# Editing a nanobody against a PIN domain protein

The target was a PIN domain-containing protein from Thermodesulfobacteriota: MSDSRVFVDTNIFLYAALEDDFQQGKRAGAVNLLKGITDKLVYVNTQVLHEFYSIMLRHGASDEAIHDRLNAIIGETKVSVITVKTVKRCWDIRMKYRYNYWDCLILASALEHDCGILYTEDLQNGQIIEKTLKIVNPFVS

The starting binder was a nanobody of 115 residues: EVQLVESGGGLVQAGESLRLSCAASGSLSGFEEVGWYRQPPGKQREGVAAIIGFVYYDYAESVKGRFAISKANAKNTVYLQMNSLRPEDTAVYYCKVEKRNRDYWGQGTQVTVSS

Co-folded model of the target and the binder:
Amino acid sequence: MSDSRVFVDTNIFLYAALEDDFQQGKRAGAVNLLKGITDKLVYVNTQVLHEFYSIMLRHGASDEAIHDRLNAIIGETKVSVITVKTVKRCWDIRMKYRYNYWDCLILASALEHDCGILYTEDLQNGQIIEKTLKIVNPFVS
Amino acid sequence: EVQLVESGGGLVQAGESLRLSCAASGSLSGFEEVGWYRQPPGKQREGVAAIIGFVYYDYAESVKGRFAISKANAKNTVYLQMNSLRPEDTAVYYCKVEKRNRDYWGQGTQVTVSS
């Protein structure tokens, strides 16, 4: 398990980036988390990039503002490409854990890169997946 | 250890635009914050714009909608696009980056906005 490799889910970036009521008081926590992991190998996958763009558009952000933020994410993280191998691992995770499909795809990417931590609010805080990947919800104590 | 050099300042008329550049001696990846501050004549240094935690853009209220910060990691450069300039924007503008709780500052560039 590598605590130096961490995977960050889409909503963390969104809570930091959006000024409207989407962030629900979670902006400070998201910004503090993102500042705190700059010394780690930070992973996302292409699903995170797509979800970020789509949701930012829904909230009225300009393409230019979205590009600036996505270019920062791309430049500061390791972006995992979702391959057929990733998809098939996602299917195995789906069958074993029965989580929402898109969560299983995030898990597959994180496991593929030997991440020790997945930061997300969508799964059970403290759960360990495949004995190697710890789920951390940064918004709970 | 990180050296920052600002450029692009000068004398302009109210309503005009300027683009400031801040060239870093090293990579701008992995910084907790990159930003611009200014010191108006006879006043204390104040924050203008910052990028924090990858995606959080923070602006002083007096510049929102007129100024835009950006970072080009491939060029190791931070920019400040300043539009619709006003005489009260007259100041020395400083680039700042923060890494591991240490601040690095440039020497500053003068912006003077005449009416």
């Amino acid at each position: 398990m590598s605590d130096s490799r961490v995977f960050v889910d889409t909503n963390i970036f969104l809570y930091a980036a959006l000024e409207d009521d989407f962030q629900q008081g979670k902006r400070a926590g998201a910004v503090n988390l993102l500042k705190g992991i700059t010394d780690k190998l930070v992973y996302v996958n292409t699903q995170v990039l797509h979800e970020f763009y789509s949701i930012m558009l829904r909230h009225g952000a300009s393409d230019e503002a979205i590009h600036d933020r996505l270019n920062a994410i791309i430049g500061e993280t390791k972006v995992s490409v979702i391959t057929v191998k990733t998809v098939k691992r996602c299917w195995d995770i789906r069958m074993k854990y029965r989580y929402n499909y898109w969560d299983c795809l995030i898990l597959a990417s994180a496991l593929e890169h030997d991440c020790g931590i997945l930061y997300t609010e969508d799964l059970q805080n403290g759960q360990i997946i495949e004995k190697t990947l710890k789920i951390v919800n940064p918004f709970v104590s | 250890e990180v050296q920052l050099v600002e450029s692009g300042g000068g004398l302009v008329q109210a309503g005009e635009s300027l683009r400031l550049s801040c060239a870093a001696s090293g990579s701008l990846s992995g910084f907790e914050e990159v930003g611009w501050y200014r010191q108006p004549p006879g006043k204390q240094r104040e924050g203008v714009a910052a990028i924090i935690g990858f995606v959080y853009y923070d602006y002083a209220e007096s510049v929102k909608g007129r100024f835009a910060i950006s970072k080009a990691n491939a060029k190791n450069t931070v920019y400040l696009q300043m539009n619709s300039l006003r005489p009260e924007d007259t100041a020395v503008y400083y680039c700042k980056v923060e890494k591991r709780n240490r601040d690095y500052w440039g020497q500053g560039t003068q912006v003077t906005v005449s009416s």

The site was largely helical. On the target, Phe13, Ala16, Ala17, Val31, Leu34 and Ile73 offered a nonpolar surface, accompanied by charged side chains from Arg27, Lys35, Arg69 and Glu76. The nanobody met it mainly with CDR1 and CDR2. Numbering runs sequentially along each chain and follows no antibody scheme.

All structures and binding effects described here were computed, not measured. Each variant was built on, and compared with, the best design up to that point, called the parent.

## Gly30 to Ser and Tyr57 to Thr

In the binder's CDR1, Gly30 made a backbone hydrogen bond to target Glu76, while in CDR2, Tyr57 lay against target Arg69. Per the model, changing them to Ser and Thr probably impaired recognition of the target, and the parent was kept.

The variant had no reliable pose. Serine may have strained the loop, or threonine may have been too short to cover the arginine, but the two effects could not be separated.

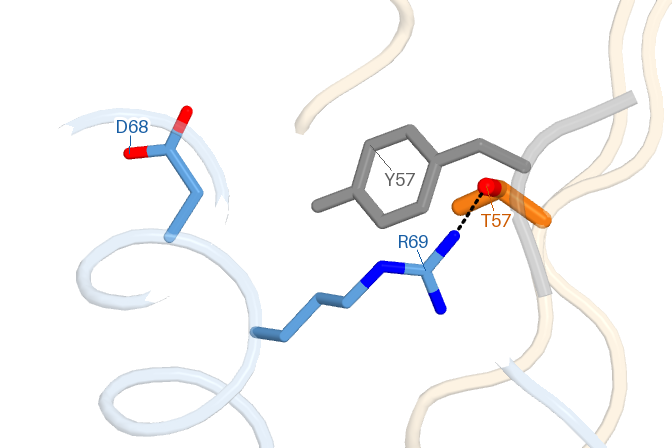
Tyr57 to Thr beside target Asp68 and Arg69, with the old side chain in gray, the new one in orange and target residues in blue. The close-ups each come from a single predicted structure, whose polar contacts are dashed; some don't hold up in repeat predictions, and the text doesn't count them.

## Gly30 to Leu and Phe54 to Asn

Binder Gly30 became Leu, and CDR2's Phe54, which touched target Phe13, Leu34, Thr38 and Glu76, became Asn. The prediction for the pair was a worse binder, so neither edit was retained.

The model could not place this variant with confidence. A polar amide seems a poor partner for phenylalanine and leucine, although the lost glycine could equally have been responsible.

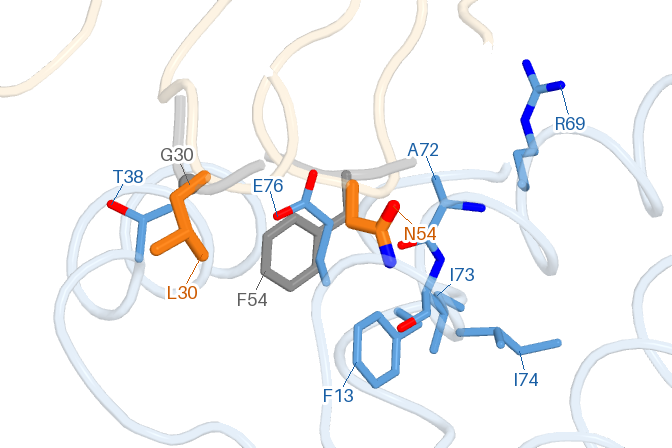
Phe54 to Asn and Gly30 to Leu, laid onto the parent's pose near target Phe13, Thr38, Ile73 and Glu76.

## Glu32 to Gln

Glu32, in the binder's CDR1, rested against target Lys35. Swapping it for Gln was expected to make binding tighter, and this variant became the parent.

Gln32 kept the lysine contact and also reached target Thr38. Giving up an acid beside a lysine looks odd, but the glutamate had formed no salt bridge there. A neutral amide probably cost less to bury, and it could donate hydrogen bonds as well as accept them.

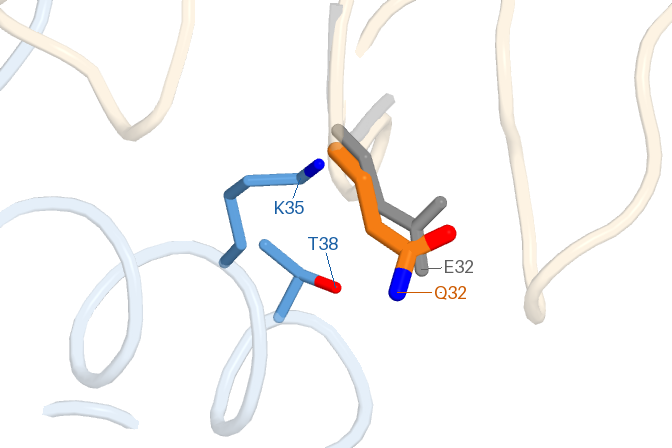
Glu32 to Gln with target Lys35 and Thr38.

## Ile52 to Gln and Phe54 to Met

Both edits fell in the binder's CDR2. Ile52 leaned on target Val31 and Lys35, and Phe54 now contacted target Phe13, Thr38, Glu76 and Thr77. According to the model, Gln52 and Met54 together probably enhanced recognition, and both were carried forward.

The contacts did not explain the gain. Gln52 only grazed Val31 and Lys35, Met54 packed against Glu76 alone, and binder Gly30 lost its hydrogen bond. Neither edit could be credited individually.

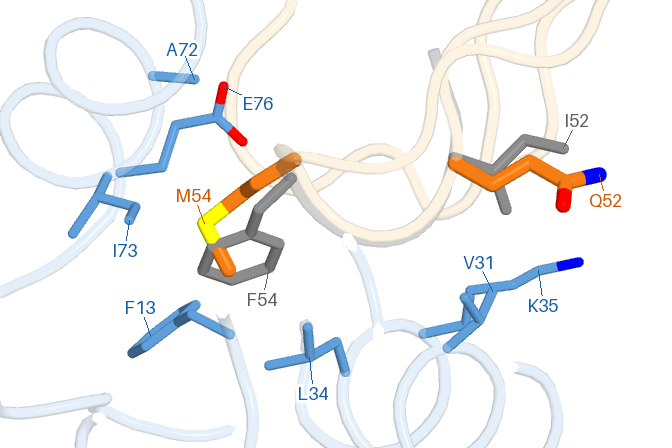
Phe54 to Met and Ile52 to Gln among target Phe13, Val31, Leu34, Lys35 and Glu76.

## Ser29 to Thr

Ser29, in the binder's CDR1, just brushed target Gly75 and Glu76. With Thr in its place, the forecast was essentially no change in binding, and the parent stood.

Thr29 did settle against Glu76, but one extra methyl group beside an acidic residue apparently offered little.

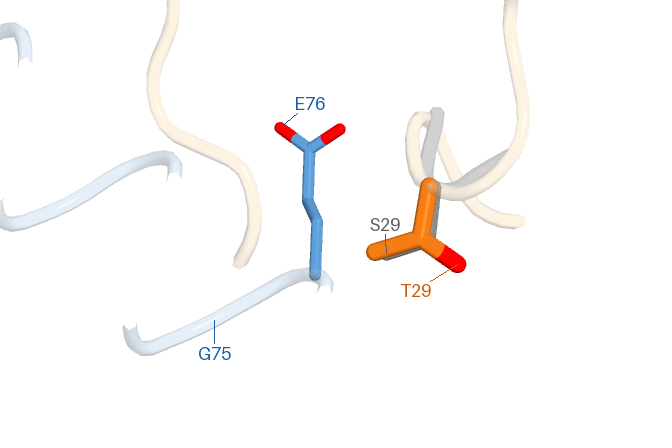
Ser29 to Thr next to target Gly75 and Glu76.

## Phe31 to Trp

The binder's Phe31, also in CDR1, made only glancing contact with target Thr38. Putting Trp there was predicted to tighten binding, and the edit was adopted.

Trp31 packed against target Glu76 and hydrogen-bonded to it, plausibly through the indole NH that phenylalanine lacks. Elsewhere on the binder, Gly30 recovered its bond to Glu76, Glu33 formed a salt bridge with target Lys35, and Met54 reached target Phe13. Framework residues Lys71 and Asn73 gave up their salt bridge and hydrogen bond to Glu76, so CDR1 seemed to take over that partner.

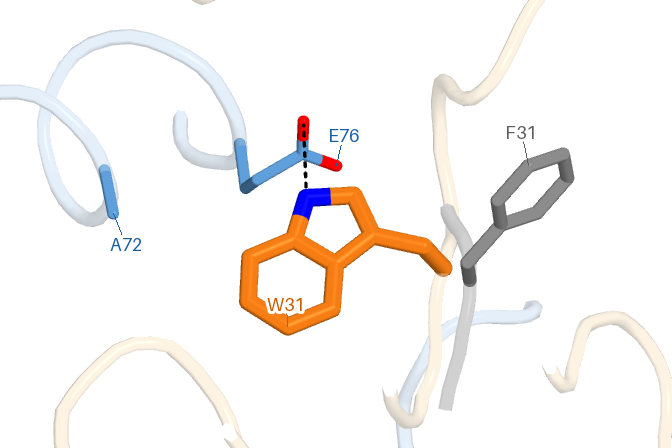
Phe31 to Trp with target Ala72 and Glu76.

## Val55 to Ile

Val55, in the binder's CDR2, nestled among target Phe13, Ala16, Ala17, Arg69 and Ile73, with a backbone hydrogen bond to Arg69. In the model, enlarging it to Ile appeared to impair recognition severely, and valine stayed.

Ile55 kept the hydrogen bond but traded Ala17 for Leu34. Binder Met54 lost target Phe13, Leu34 and Ala72 and touched Thr77 instead, while the framework contacts to Glu76 returned. The pocket was probably already full, so that one more carbon shifted the neighboring methionine.

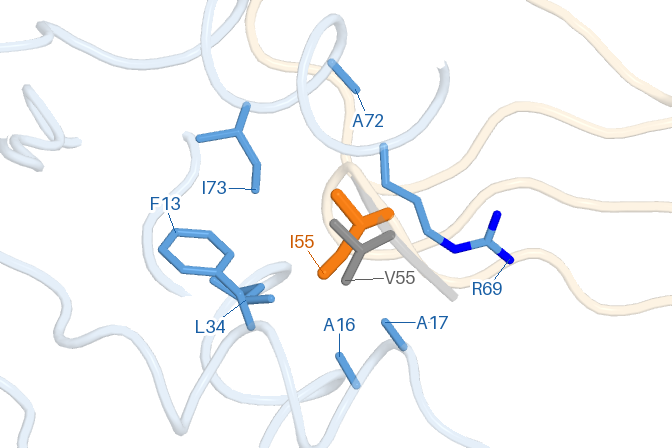
Val55 to Ile amid target Phe13, Ala16, Ala17, Leu34, Arg69 and Ile73.

## Gly53 to Asp and Tyr57 to Phe

In the binder's CDR2, Gly53 skimmed target Leu34 and Lys35, and Tyr57 still covered target Arg69. Asp53 with Phe57 gave a much worse predicted binder, and both were discarded.

No dependable pose emerged. Aspartate might have paired with Lys35, but there may have been no room for it. The missing tyrosine hydroxyl could also have contributed.

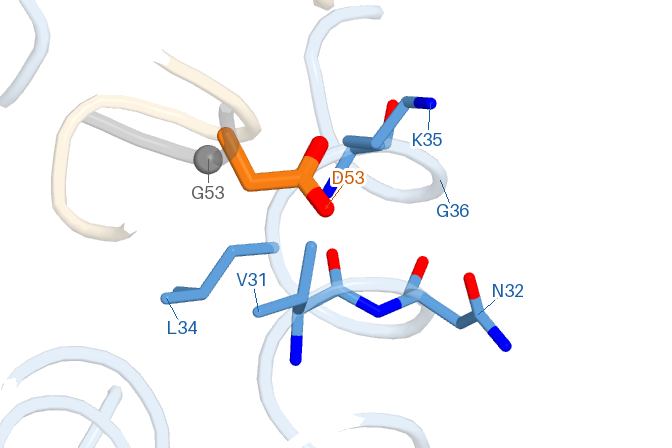
Gly53 to Asp, laid onto the parent's pose near target Val31, Leu34 and Lys35.

## Gly53 to Asn

Here binder Gly53, with its faint contacts to target Leu34 and Lys35, was changed alone. Introducing Asn was expected to make binding far weaker, so the glycine remained.

The model again found no convincing pose, this time after a single neutral edit. That suggested the position needed glycine's small size or its backbone freedom.

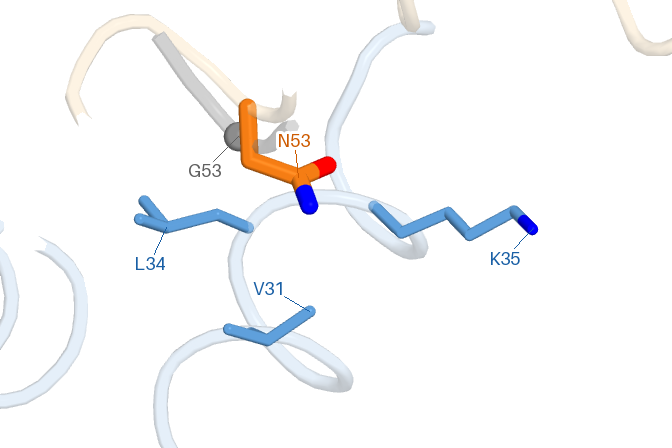
Gly53 to Asn beside target Val31, Leu34 and Lys35.

## Tyr56 to Asp

The binder's Tyr56, in CDR2, lay across target Arg27 and Val31. By the model's account, replacing it with Asp probably damaged recognition badly, and the parent was unchanged.

Asp56 formed a salt bridge with Arg27 and still touched Val31, and binder Gln52 gained packing and a hydrogen bond to target Lys35. However, binder Met54 came away from target Leu34, Ala72 and Ile73. The new polar contacts apparently could not make up for the tyrosine and the nonpolar packing nearby.

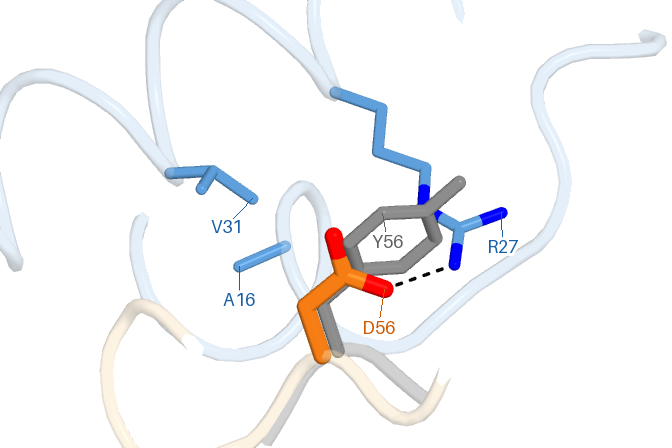
Tyr56 to Asp with target Ala16, Arg27 and Val31.

## Ser29 to Lys and Arg100 to Gly

Binder Ser29 scarcely reached target Glu76, and Arg100, in CDR3, had no lasting contact with the target. The computed result of Lys29 with Gly100 was a better binder, which became the parent.

Lys29 hydrogen-bonded to the backbone of target Gly75, a partner that a long donor side chain could plausibly reach more easily than serine or threonine. Gly100 also had no steady contact. The new bond was the visible change, but an indirect effect from CDR3 could not be excluded.

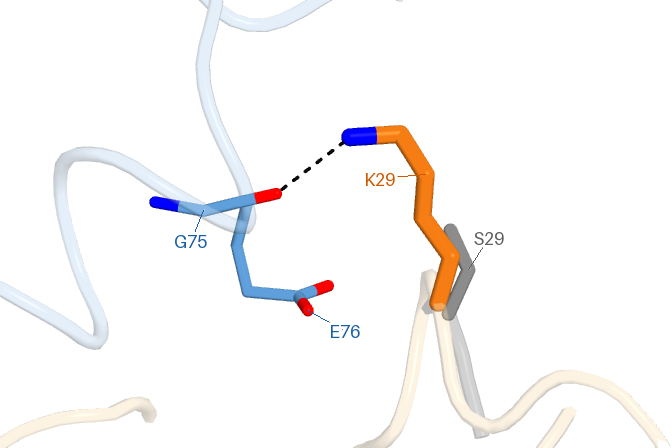
Ser29 to Lys near target Gly75 and Glu76.

## Gln32 to Glu

By now the binder's Gln32 packed against target Lys35 and Thr38 and hydrogen-bonded to the Lys35 backbone. Restoring Glu was predicted to make binding much weaker, and glutamine was retained.

Glu32 kept both packing contacts but lost the hydrogen bond. A carboxylate cannot donate to a backbone carbonyl as an amide can, which likely explained the result and agreed with the earlier edit in the opposite direction.

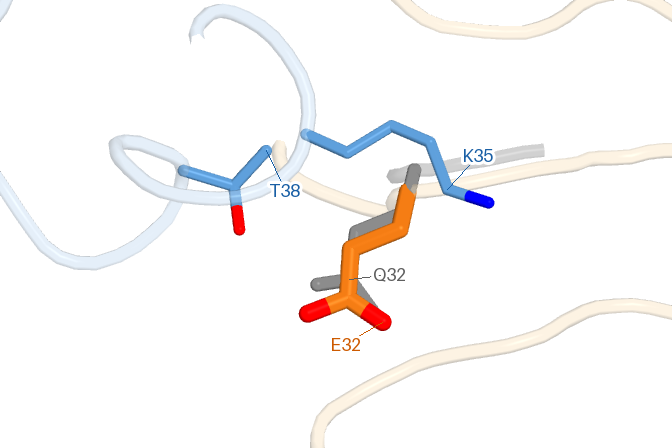
Gln32 to Glu with target Lys35 and Thr38.

## Gly53 to Ser and Val55 to Gly

Binder Gly53 passed lightly over target Leu34 and Lys35, while Val55 filled the pocket around target Phe13 and Ile73. The model indicated that Ser53 with Gly55 probably impaired recognition greatly, and neither was kept.

The variant's pose was too uncertain to read. Serine could have crowded position 53 and glycine could have left the pocket empty, and either might have sufficed.

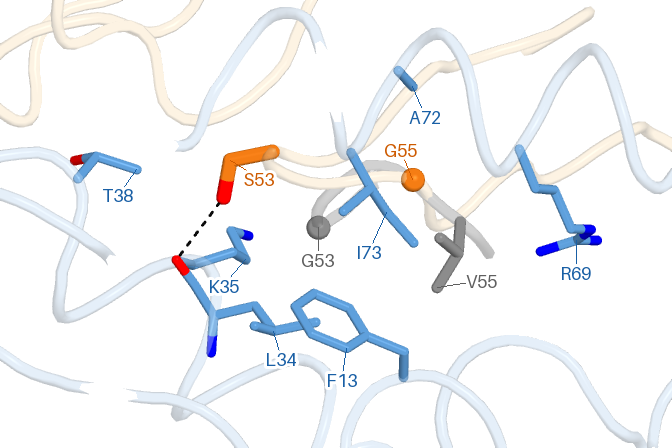
Val55 to Gly and Gly53 to Ser, with target Phe13, Leu34, Lys35, Arg69 and Ile73.

## Gln52 to Ile and Tyr57 to Phe

The binder's Gln52 hardly met target Val31 and Lys35, and Tyr57 rested on target Arg69. For Ile52 with Phe57, the prediction was a far worse binder, so the parent stood.

Both new residues gained contact: Ile52 packed against Val31 and Lys35, and Phe57 added target Asp68. Yet binder Glu33 lost its salt bridge to Lys35, and Met54 left target Phe13 and Leu34 for Thr77 as the framework regained Glu76. The shift resembled the one seen with Ile55, though which edit caused it was unclear.

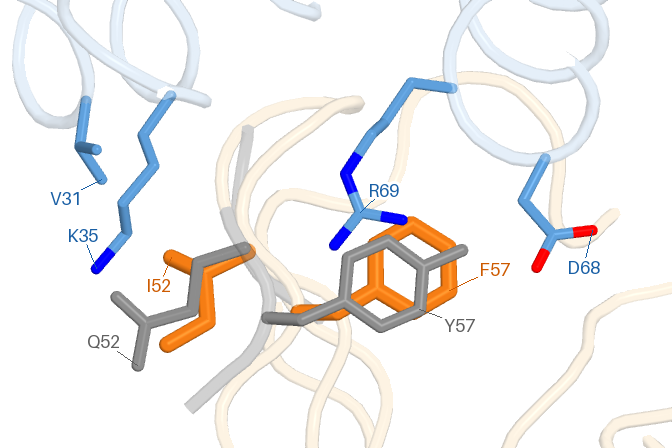
Tyr57 to Phe and Gln52 to Ile near target Val31, Lys35, Asp68 and Arg69.

## Tyr56 to Phe

This edit removed only the hydroxyl from binder Tyr56, which packed against target Arg27 and Val31. Phe was expected to make binding much weaker, and tyrosine stayed.

The ring kept both partners, and the only contact lost was between binder Met54 and target Ala72. That hardly accounted for so large a drop. The hydroxyl seemed to matter, for reasons the contacts did not reveal.

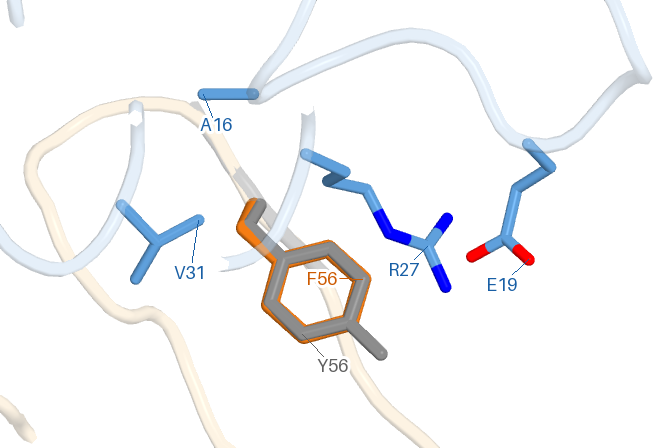
Tyr56 to Phe among target Ala16, Glu19, Arg27 and Val31.

## The resulting design

The best design overall carried Ser29 to Lys, Phe31 to Trp, Glu32 to Gln, Ile52 to Gln, Phe54 to Met and Arg100 to Gly. It was predicted to bind far better than the starting nanobody, with a confidently modelled interface.

Its sequence was: EVQLVESGGGLVQAGESLRLSCAASGSLKGWQEVGWYRQPPGKQREGVAAIQGMVYYDYAESVKGRFAISKANAKNTVYLQMNSLRPEDTAVYYCKVEKGNRDYWGQGTQVTVSS

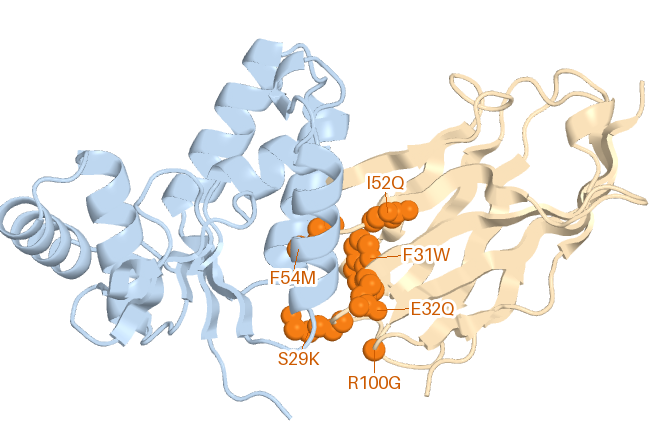
The whole final complex, with the target in pale blue, the binder in pale orange and side chains that differ from the start as orange spheres.

## What this target wants from a binder

The predictions favored a snug, nonpolar center in CDR2. Binder Val55 fitted the pocket formed by target Phe13, Ala16, Ala17, Arg69 and Ile73, and Met54 beside it covered target Phe13, Leu34, Ala72, Ile73 and Glu76. Glycine was preferred at binder position 53, and tyrosine at 56 against target Arg27 and Val31. Tyr57 over target Arg69, Gln52, Met54 and Gly30 all belonged to the favored design, but were only ever changed alongside other positions.

In CDR1, the model favored hydrogen-bond donors: Trp31 for target Glu76, Gln32 for the backbone of target Lys35, and possibly Lys29 for the backbone of target Gly75. Binder Glu33 and CDR3's Glu98 supplied salt bridges to Lys35, and framework Asn73 bonded to the backbone of target Asn71, though none of these three was varied.

The predictions argued against a side chain at binder position 53, extra bulk at 55, an acid at 32 or 56, and removal of the Tyr56 hydroxyl. A new salt bridge or added packing was not enough when Met54 lost its hold on the target's nonpolar surface.